Antibody Fv replacements against ribosomal protein L7Ae

The starting design was an antibody Fv that sat against helices and adjoining loops of ribosomal protein L7Ae from Alicyclobacillus. All structures and binding effects described here were predicted by computation, and none was measured.

Target sequence: MPDAAAVLSLLGMARRARAAIDGQDRILAAISSGQAKLVIVAFDSGLNGRKKMFDKTSYYHVPIVEFGDKAELGKAIGRKEAAAIAIVEDGFANKLRSRIGETLGGGAFDENSSV

Starting design: VH: EVQLVESGGGLVQPGGSLRLSCATSGFTFSDYEMSWVRQPPGKALEWLGFITSKSEGETTEYSASVKGRFSISRDNSQSILYLQMNTLRAEDSATYYCARSEEDNFGMDYWGQGTSVTVSS VL: DIVMTQSPSSLAVSAGEKVTMSCKSSQSLYLSSRKKNFLAWYQQKPGQSPKLLIYWASTRASGVPDRFTGSGSGTDFTLTINGVQAEDLAVYYCKQDYELPTFGGGTKLELK

Predicted starting complex, target first:
Amino acid sequence: MPDAAAVLSLLGMARRARAAIDGQDRILAAISSGQAKLVIVAFDSGLNGRKKMFDKTSYYHVPIVEFGDKAELGKAIGRKEAAAIAIVEDGFANKLRSRIGETLGGGAFDENSSV
Amino acid sequence: EVQLVESGGGLVQPGGSLRLSCATSGFTFSDYEMSWVRQPPGKALEWLGFITSKSEGETTEYSASVKGRFSISRDNSQSILYLQMNTLRAEDSATYYCARSEEDNFGMDYWGQGTSVTVSS
Amino acid sequence: DIVMTQSPSSLAVSAGEKVTMSCKSSQSLYLSSRKKNFLAWYQQKPGQSPKLLIYWASTRASGVPDRFTGSGSGTDFTLTINGVQAEDLAVYYCKQDYELPTFGGGTKLELK
């Protein structure tokens, strides 16, 4: 998709602003505490970790989307790889949801449907 | 004493390339985000891009005006920041500054004195 | 990109007067995860490099005299110089760091 680079750049900006968290335990804690505003999961994330993310976000009513692979997500935030990223700031979460929706071809972005 | 010194500016023809250097001293260079900022004569400051610290992965971001033409790199062993400028245009004529950013507030607390770039046929 | 609009573009005042200048952003600069407004002010004296004055909208950088006061939040920010001195002749720039950094157009301060 032509806008994939824009999403990855915005993730890097979110990380610089300390609005992006990586690491499974940290992300799950951010979901439970209400800090997480959006969770992004790599397409090639492991099945068990992926299930935990979808289950936790569903229970706590946190939007969750799939985007990119682990290497792309990792590079965007200055890591080797990342299976998932949590966004803990509303402004970045809203911009990322919008940009990811544009990149995925403009279908309705599935927010809050995991309730 | 923190010091930043830019060099490598000069006269270049449109379409040409130029590499600027920013030699640093007085701090642990690899711990800091570094930026390039330019200022055309009599005009406002324009942020061009940054490169993050070693611990943050040395990732780069650029303003739309230079993305794809300019690239930022750093040599942490020599404590030197670089700006590679390609496909230069007349509107790239400016004084070019390097600056150090504070980690938590992003304030550019130390700046070099600048190096002049003139793009003219 | 976040557009930063400074006003006025220039002004002239007498030494000792109070000066106020405005910086407005096209979106909020309040980063809720950090509970800070990511707005900085810079001073650039003639022929010199910029100098950091204020960060987080209202926090003075080290060594900056207390006559410089930053205020505001969200999209509206103000730099105040309380008792302007001759060495304050400069152009003042605001810069946001909420996302990709952008500078305002500057406010030039002149002494009468």

Binder residues carry H: for the heavy chain or L: for the light chain, and target residues have no prefix. Numbering is sequential along each chain and follows no antibody scheme.

Target Arg16 formed salt bridges with H:Glu33 and L:Asp97, while H:Phe50 and H:Phe106 packed against it. Nearby, Arg18 paired with H:Glu103 and H:Asp104, and Met13 lay against H:Phe50, H:Glu61 and L:Leu100. The light chain also covered Glu89, Phe92 and Lys95. Each trial was made from, and compared with, the best design up to that point, called the parent sequence.

Trial 1 made the replacement H:Glu56Asn in CDR-H2, where the glutamate only grazed Arg15, Ile77 and Gly78. The variant was predicted to bind about as well as the parent sequence, which stayed in place. Asparagine still brushed Ile77 and Gly78. With so little contact, the negative charge apparently contributed little.

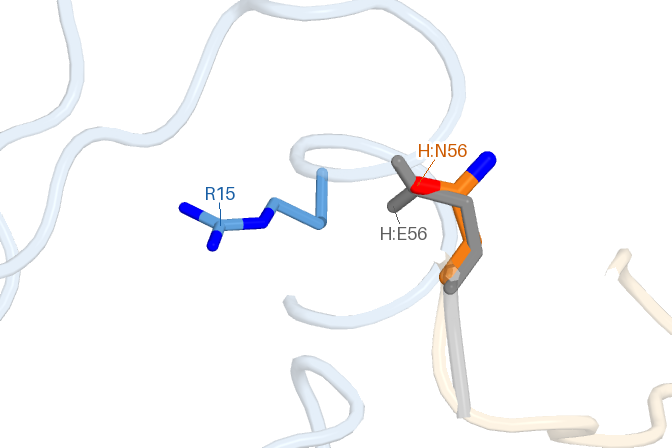
H:Glu56Asn near Arg15, with the old side chain in gray, the new one in orange and target residues in blue. Dashes in these pictures mark polar contacts in a single prediction; the discussion ignores those that don't recur across predictions.

Trial 2 combined L:Gln27Asp and L:Leu31Lys in CDR-L1. The glutamine had hydrogen-bonded to Lys95, and the leucine had packed against Ala17, Glu89 and Phe92. The pair was predicted to impair binding severely and was discarded. No reliable pose emerged, so new contacts could not be read. Lysine may have been a poor fit for a partly hydrophobic patch, or the shorter aspartate may have fallen short of Lys95, but the effects were not separated.

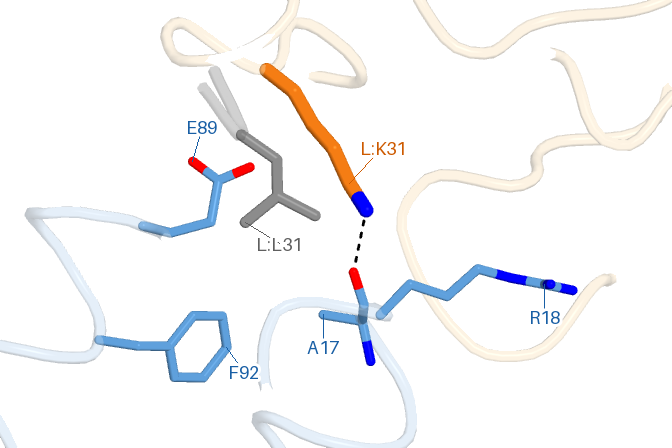
L:Leu31Lys with target Ala17, Arg18, Glu89 and Phe92.

Trial 3 paired H:Phe106Trp in CDR-H3 with L:Asp97Ile in CDR-L3. Both original residues met Arg16, the phenylalanine through packing and the aspartate through a salt bridge. This variant was predicted to bind far more weakly and was not kept. Its position on the target was uncertain. Enlarging a ring while removing a neighboring negative charge plausibly spoiled the site around Arg16, although neither replacement could be blamed individually.

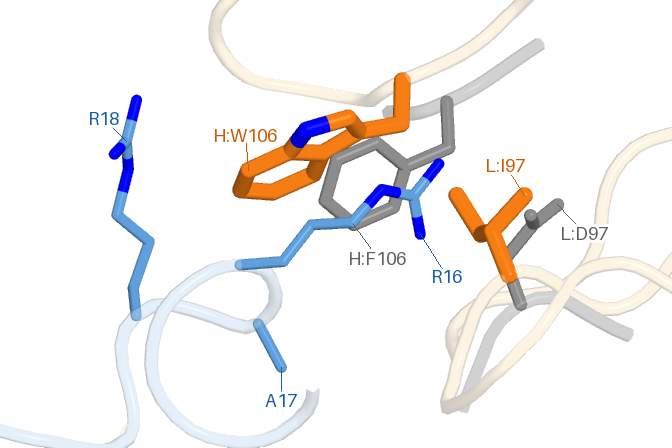
H:Phe106Trp and L:Asp97Ile with target Arg16, Ala17 and Arg18.

Trial 4 introduced L:Tyr30His and L:Asp97Ala. The tyrosine in CDR-L1 had only a glancing contact with Glu89, whereas the aspartate was paired with Arg16. The variant was predicted to bind worse, so the parent sequence remained. Histidine stayed in marginal contact with Glu89, and alanine scarcely reached Arg16. The missing salt bridge was the likelier cause, though a contribution from histidine could not be excluded.

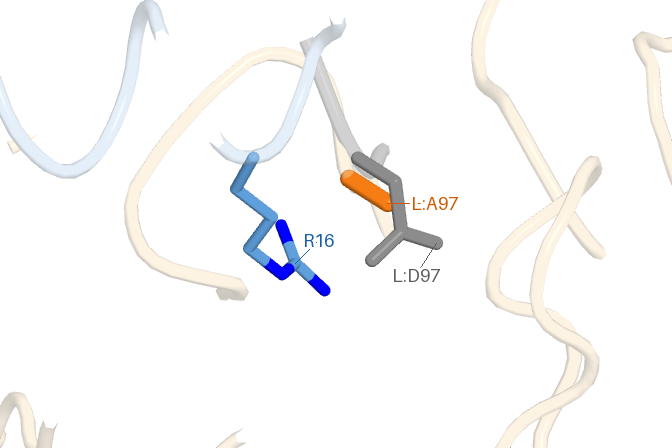
L:Asp97Ala beside target Arg16.

Trial 5 tested L:Asp97Gln alone, exchanging the same salt-bridging acid for a neutral amide. The replacement was predicted to impair binding and was dropped. Glutamine made only faint contact with Arg16, despite being able to form hydrogen bonds. Together with the alanine and isoleucine variants, this suggested that the position needed a negative charge to hold the arginine.

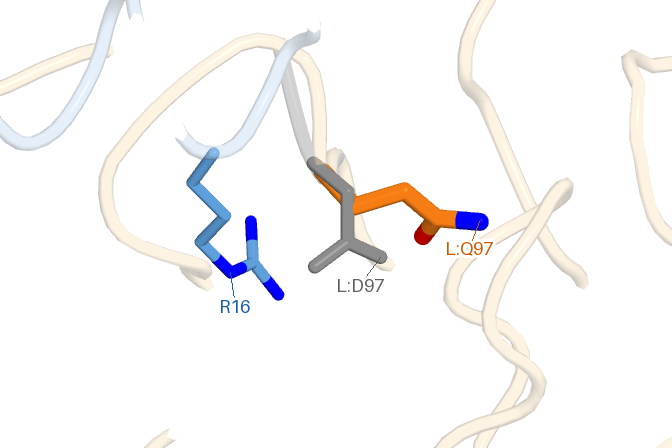
L:Asp97Gln beside target Arg16.

Trial 6 made H:Glu33Trp in CDR-H1, where the glutamate both packed against Arg16 and formed a salt bridge with it. The variant was predicted to bind much worse and was set aside. It could not be placed on the target with confidence. An aromatic ring can stack on arginine, but here it probably could not make up for the lost charge and may have crowded the site.

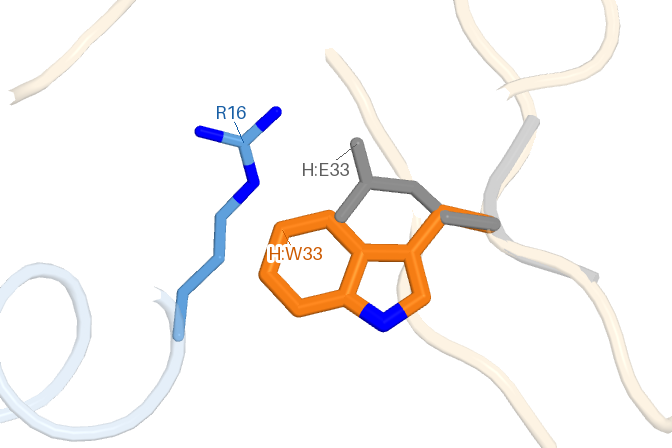
H:Glu33Trp near target Arg16, with the variant laid onto the pose of the parent sequence.

Trial 7 changed H:Phe50Trp in CDR-H2, where the phenylalanine lay against Met13 and Arg16. This replacement was predicted to improve binding, and the variant became the parent sequence. Tryptophan packed on Arg16, while both this position and H:Glu61 lost their packing on Met13. The broader, electron-rich indole may have made a better surface for the positively charged arginine, and it did so without displacing either acid from the sequence.

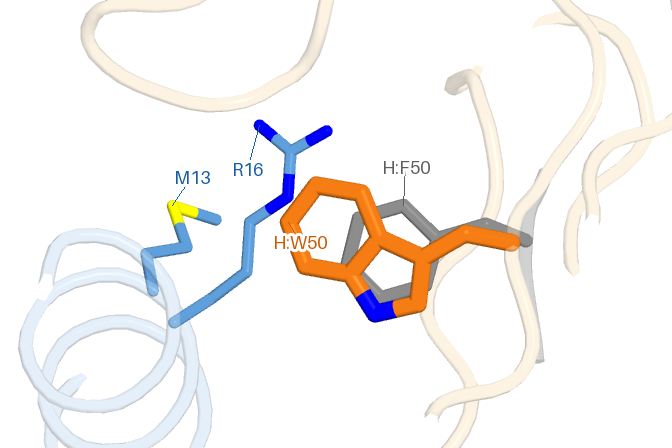
H:Phe50Trp with target Met13 and Arg16.

Trial 8 brought together H:Thr59Ile in CDR-H2 and H:Asp104Gln in CDR-H3. The threonine had skimmed Lys75 and Gly78, and the aspartate had formed a salt bridge with Arg18. The combination was predicted to bind more weakly and was not carried forward. Isoleucine packed on Ile77 and Gly78, and glutamine hydrogen-bonded to Arg18, but the neighboring H:Glu103 also lost its salt bridge to that arginine. Weaker charge pairing may have outweighed the added packing, though neither replacement was tested alone.

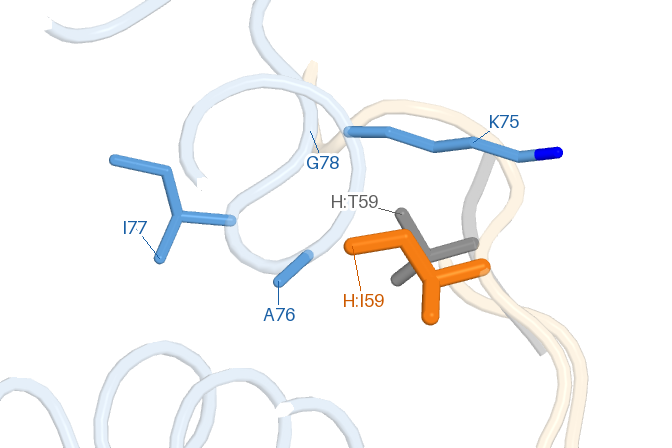
H:Thr59Ile with target Lys75, Ala76, Ile77 and Gly78.

Trial 9 made H:Glu56Leu. In the current parent sequence, this glutamate formed a salt bridge with Arg15. The leucine variant was predicted to bind more tightly and became the new parent sequence. Leucine touched Arg15, Ile77 and Gly78 only lightly, so the contacts did not explain the gain. The salt bridge was apparently dispensable, consistent with the earlier asparagine result, and a nonpolar side chain may have suited this edge better than a polar one.

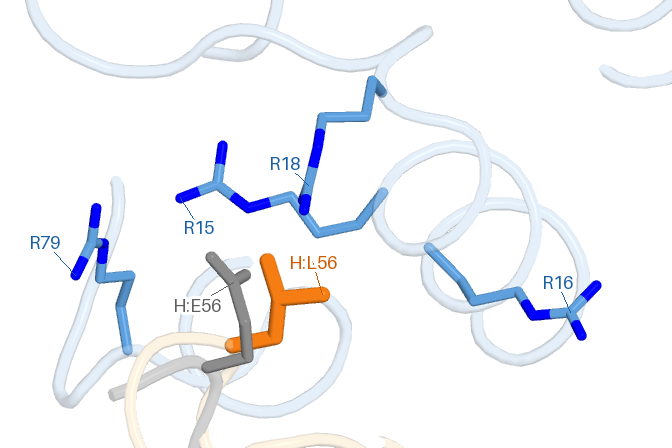
H:Glu56Leu with target Arg15, Arg16, Arg18 and Arg79.

Trial 10 combined H:Leu56Met with H:Phe106Tyr. The leucine had been in light contact with Arg15, Ile77 and Gly78, and the phenylalanine had packed on Arg16 and Ala17. Binding was predicted to be essentially unchanged, and the parent sequence was retained. Methionine packed on Arg15 and Arg16, tyrosine packed on Arg16 and hydrogen-bonded to its backbone, and H:Glu103 gained a backbone hydrogen bond to Arg18. These additions brought no net benefit. Both replacements may have been tolerated because they were conservative, or their effects may have cancelled.

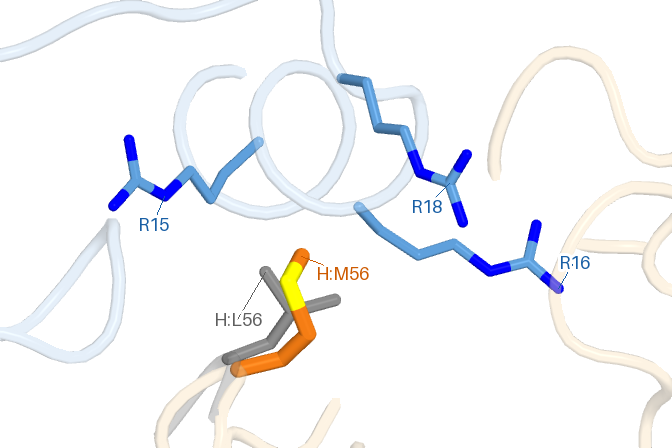
H:Leu56Met with target Arg15, Arg16 and Arg18.

Trial 11 tested L:Ser32Arg in CDR-L1. The serine hydrogen-bonded to Glu89 through both its backbone and its side chain, and also to the backbone of Asp90. The variant was predicted to bind worse and was discarded. Arginine kept only the backbone bond to Glu89 and formed no salt bridge. L:Ser33 gained hydrogen bonds to Glu89 but lost its packing on Val88, L:Tyr98 lost its bond to Glu89, and L:Leu31 came away from Ala17. Although the patch was acidic, it seemed to suit a small hydroxyl better than a long, positively charged side chain.

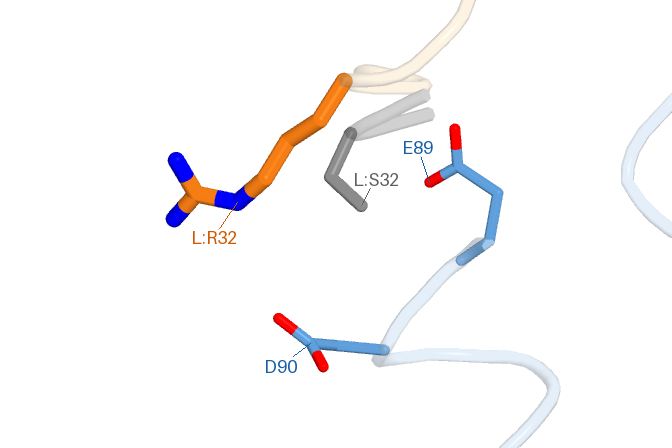
L:Ser32Arg with target Glu89 and Asp90.

Trial 12 introduced H:Glu102Asp in CDR-H3 and L:Pro101Gln in CDR-L3. The glutamate had no consistent contact with the target, and the proline only grazed Arg16. Together they were predicted to improve binding, and both entered the parent sequence. Neither new residue touched the target more than the old one had. Elsewhere, H:Glu33 and H:Thr52 gained packing on Arg16, H:Glu103 traded its salt bridge with Arg18 for a backbone hydrogen bond, and L:Leu31 lost its packing on Ala17 and Phe92. The benefit may have come indirectly from loop adjustments around Arg16, and it could not be assigned to either replacement.

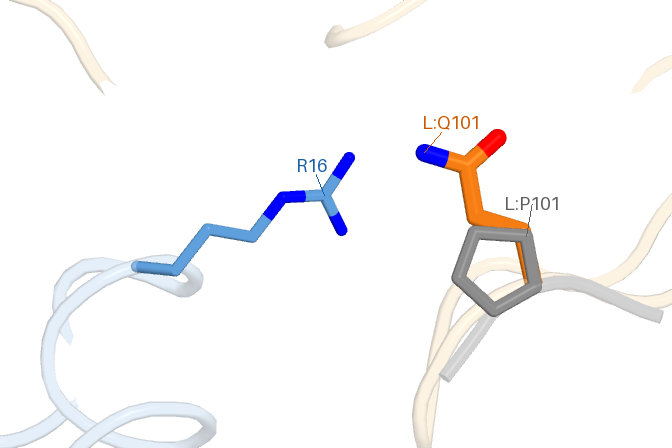
L:Pro101Gln near target Arg16.

Trial 13 made H:Glu103Val in CDR-H3, at a residue that now held Arg18 through a backbone hydrogen bond. The variant was predicted to bind far worse and was dropped. Valine preserved that bond, and H:Asp104 gained a salt bridge to Arg18. However, the salt bridge between L:Asp97 and Arg16 disappeared, as did the packing of H:Thr52 on Arg16 and of L:Ser32 on Asp90. The local contact did not account for so large a loss. The branched, uncharged valine may have altered the loop and unsettled the wider interface.

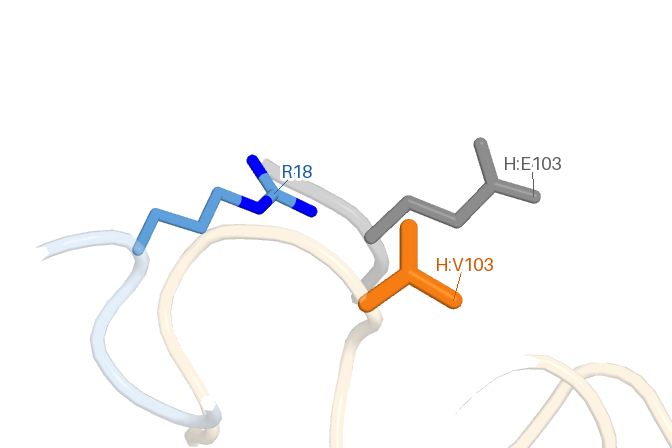
H:Glu103Val beside target Arg18.

Trial 14 paired L:Leu31Ile with L:Ser33Thr in CDR-L1. The leucine had packed on Glu89, and the serine on Val88 and Glu89. The pair was predicted to impair binding and was not adopted. Both new residues kept those contacts, while H:Glu61 gained packing on Met13 and H:Asp104 a salt bridge to Arg18. Between the replaced positions, though, L:Ser32 lost a hydrogen bond and packing with Asp90, and L:Asp97 lost its salt bridge to Arg16. Branching close to the backbone at either position may have shifted the loop.

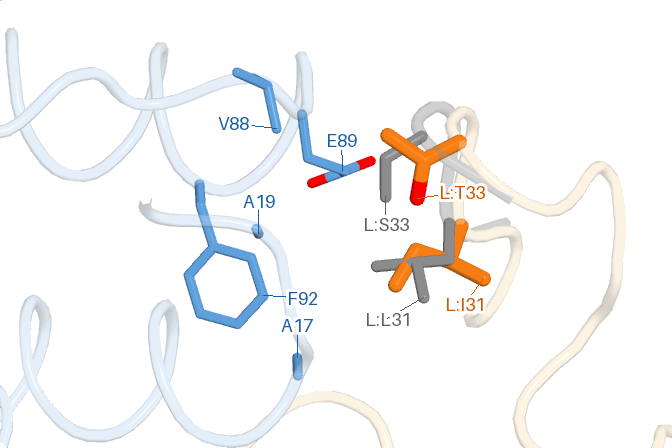
L:Ser33Thr and L:Leu31Ile with target Ala17, Ala19, Val88, Glu89 and Phe92.

Trial 15 made H:Glu33Tyr, replacing the glutamate that packed against Arg16 and paired with its charge. The variant was predicted to bind much more weakly, and the parent sequence stood. No dependable pose was obtained. As with tryptophan at this position, the likely explanation was that a bulky, neutral ring could not stand in for the carboxylate.

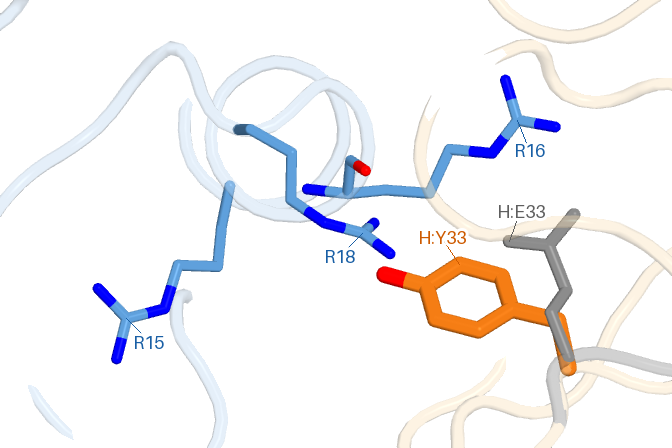
H:Glu33Tyr with target Arg15, Arg16 and Arg18, with the variant laid onto the pose of the parent sequence.

The best design overall came from trial 12 and carried H:Phe50Trp, H:Glu56Leu, H:Glu102Asp and L:Pro101Gln. It was predicted to bind far better than the starting design, and its interface was modelled with confidence. In that model, H:Trp50 packed on both Met13 and Arg16, and H:Leu56 on Arg15.

Final design: VH: EVQLVESGGGLVQPGGSLRLSCATSGFTFSDYEMSWVRQPPGKALEWLGWITSKSLGETTEYSASVKGRFSISRDNSQSILYLQMNTLRAEDSATYYCARSDEDNFGMDYWGQGTSVTVSS VL: DIVMTQSPSSLAVSAGEKVTMSCKSSQSLYLSSRKKNFLAWYQQKPGQSPKLLIYWASTRASGVPDRFTGSGSGTDFTLTINGVQAEDLAVYYCKQDYELQTFGGGTKLELK

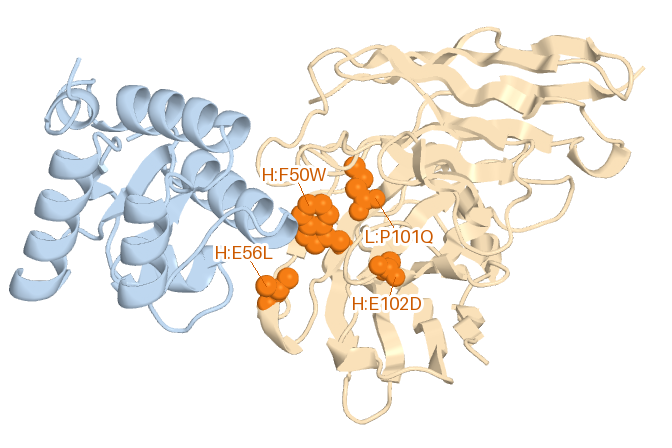
The whole final complex, with the target in pale blue, the binder in pale orange and side chains that differ from the start as orange spheres.

Overall, the predictions favored a binder built around target Arg16, with acids at H:33 and L:97, tryptophan at H:50 and a phenylalanine-sized ring at H:106. They also favored a nonpolar side chain at H:56 near Arg15, glutamate at H:103 near Arg18, and H:Asp102 together with L:Gln101. At the Val88 to Asp90 patch, the preferred arrangement was L:Leu31 followed by small serines at L:32 and L:33. The contacts of L:Gln27 and L:Glu99 with Lys95, L:Tyr98 with Glu89 and Phe92, and L:Leu100 with Met13 persisted, although none was tested alone. The predictions argued against neutralizing either acid around Arg16, placing arginine at L:32 or valine at H:103, and adding branched side chains on both sides of L:Ser32.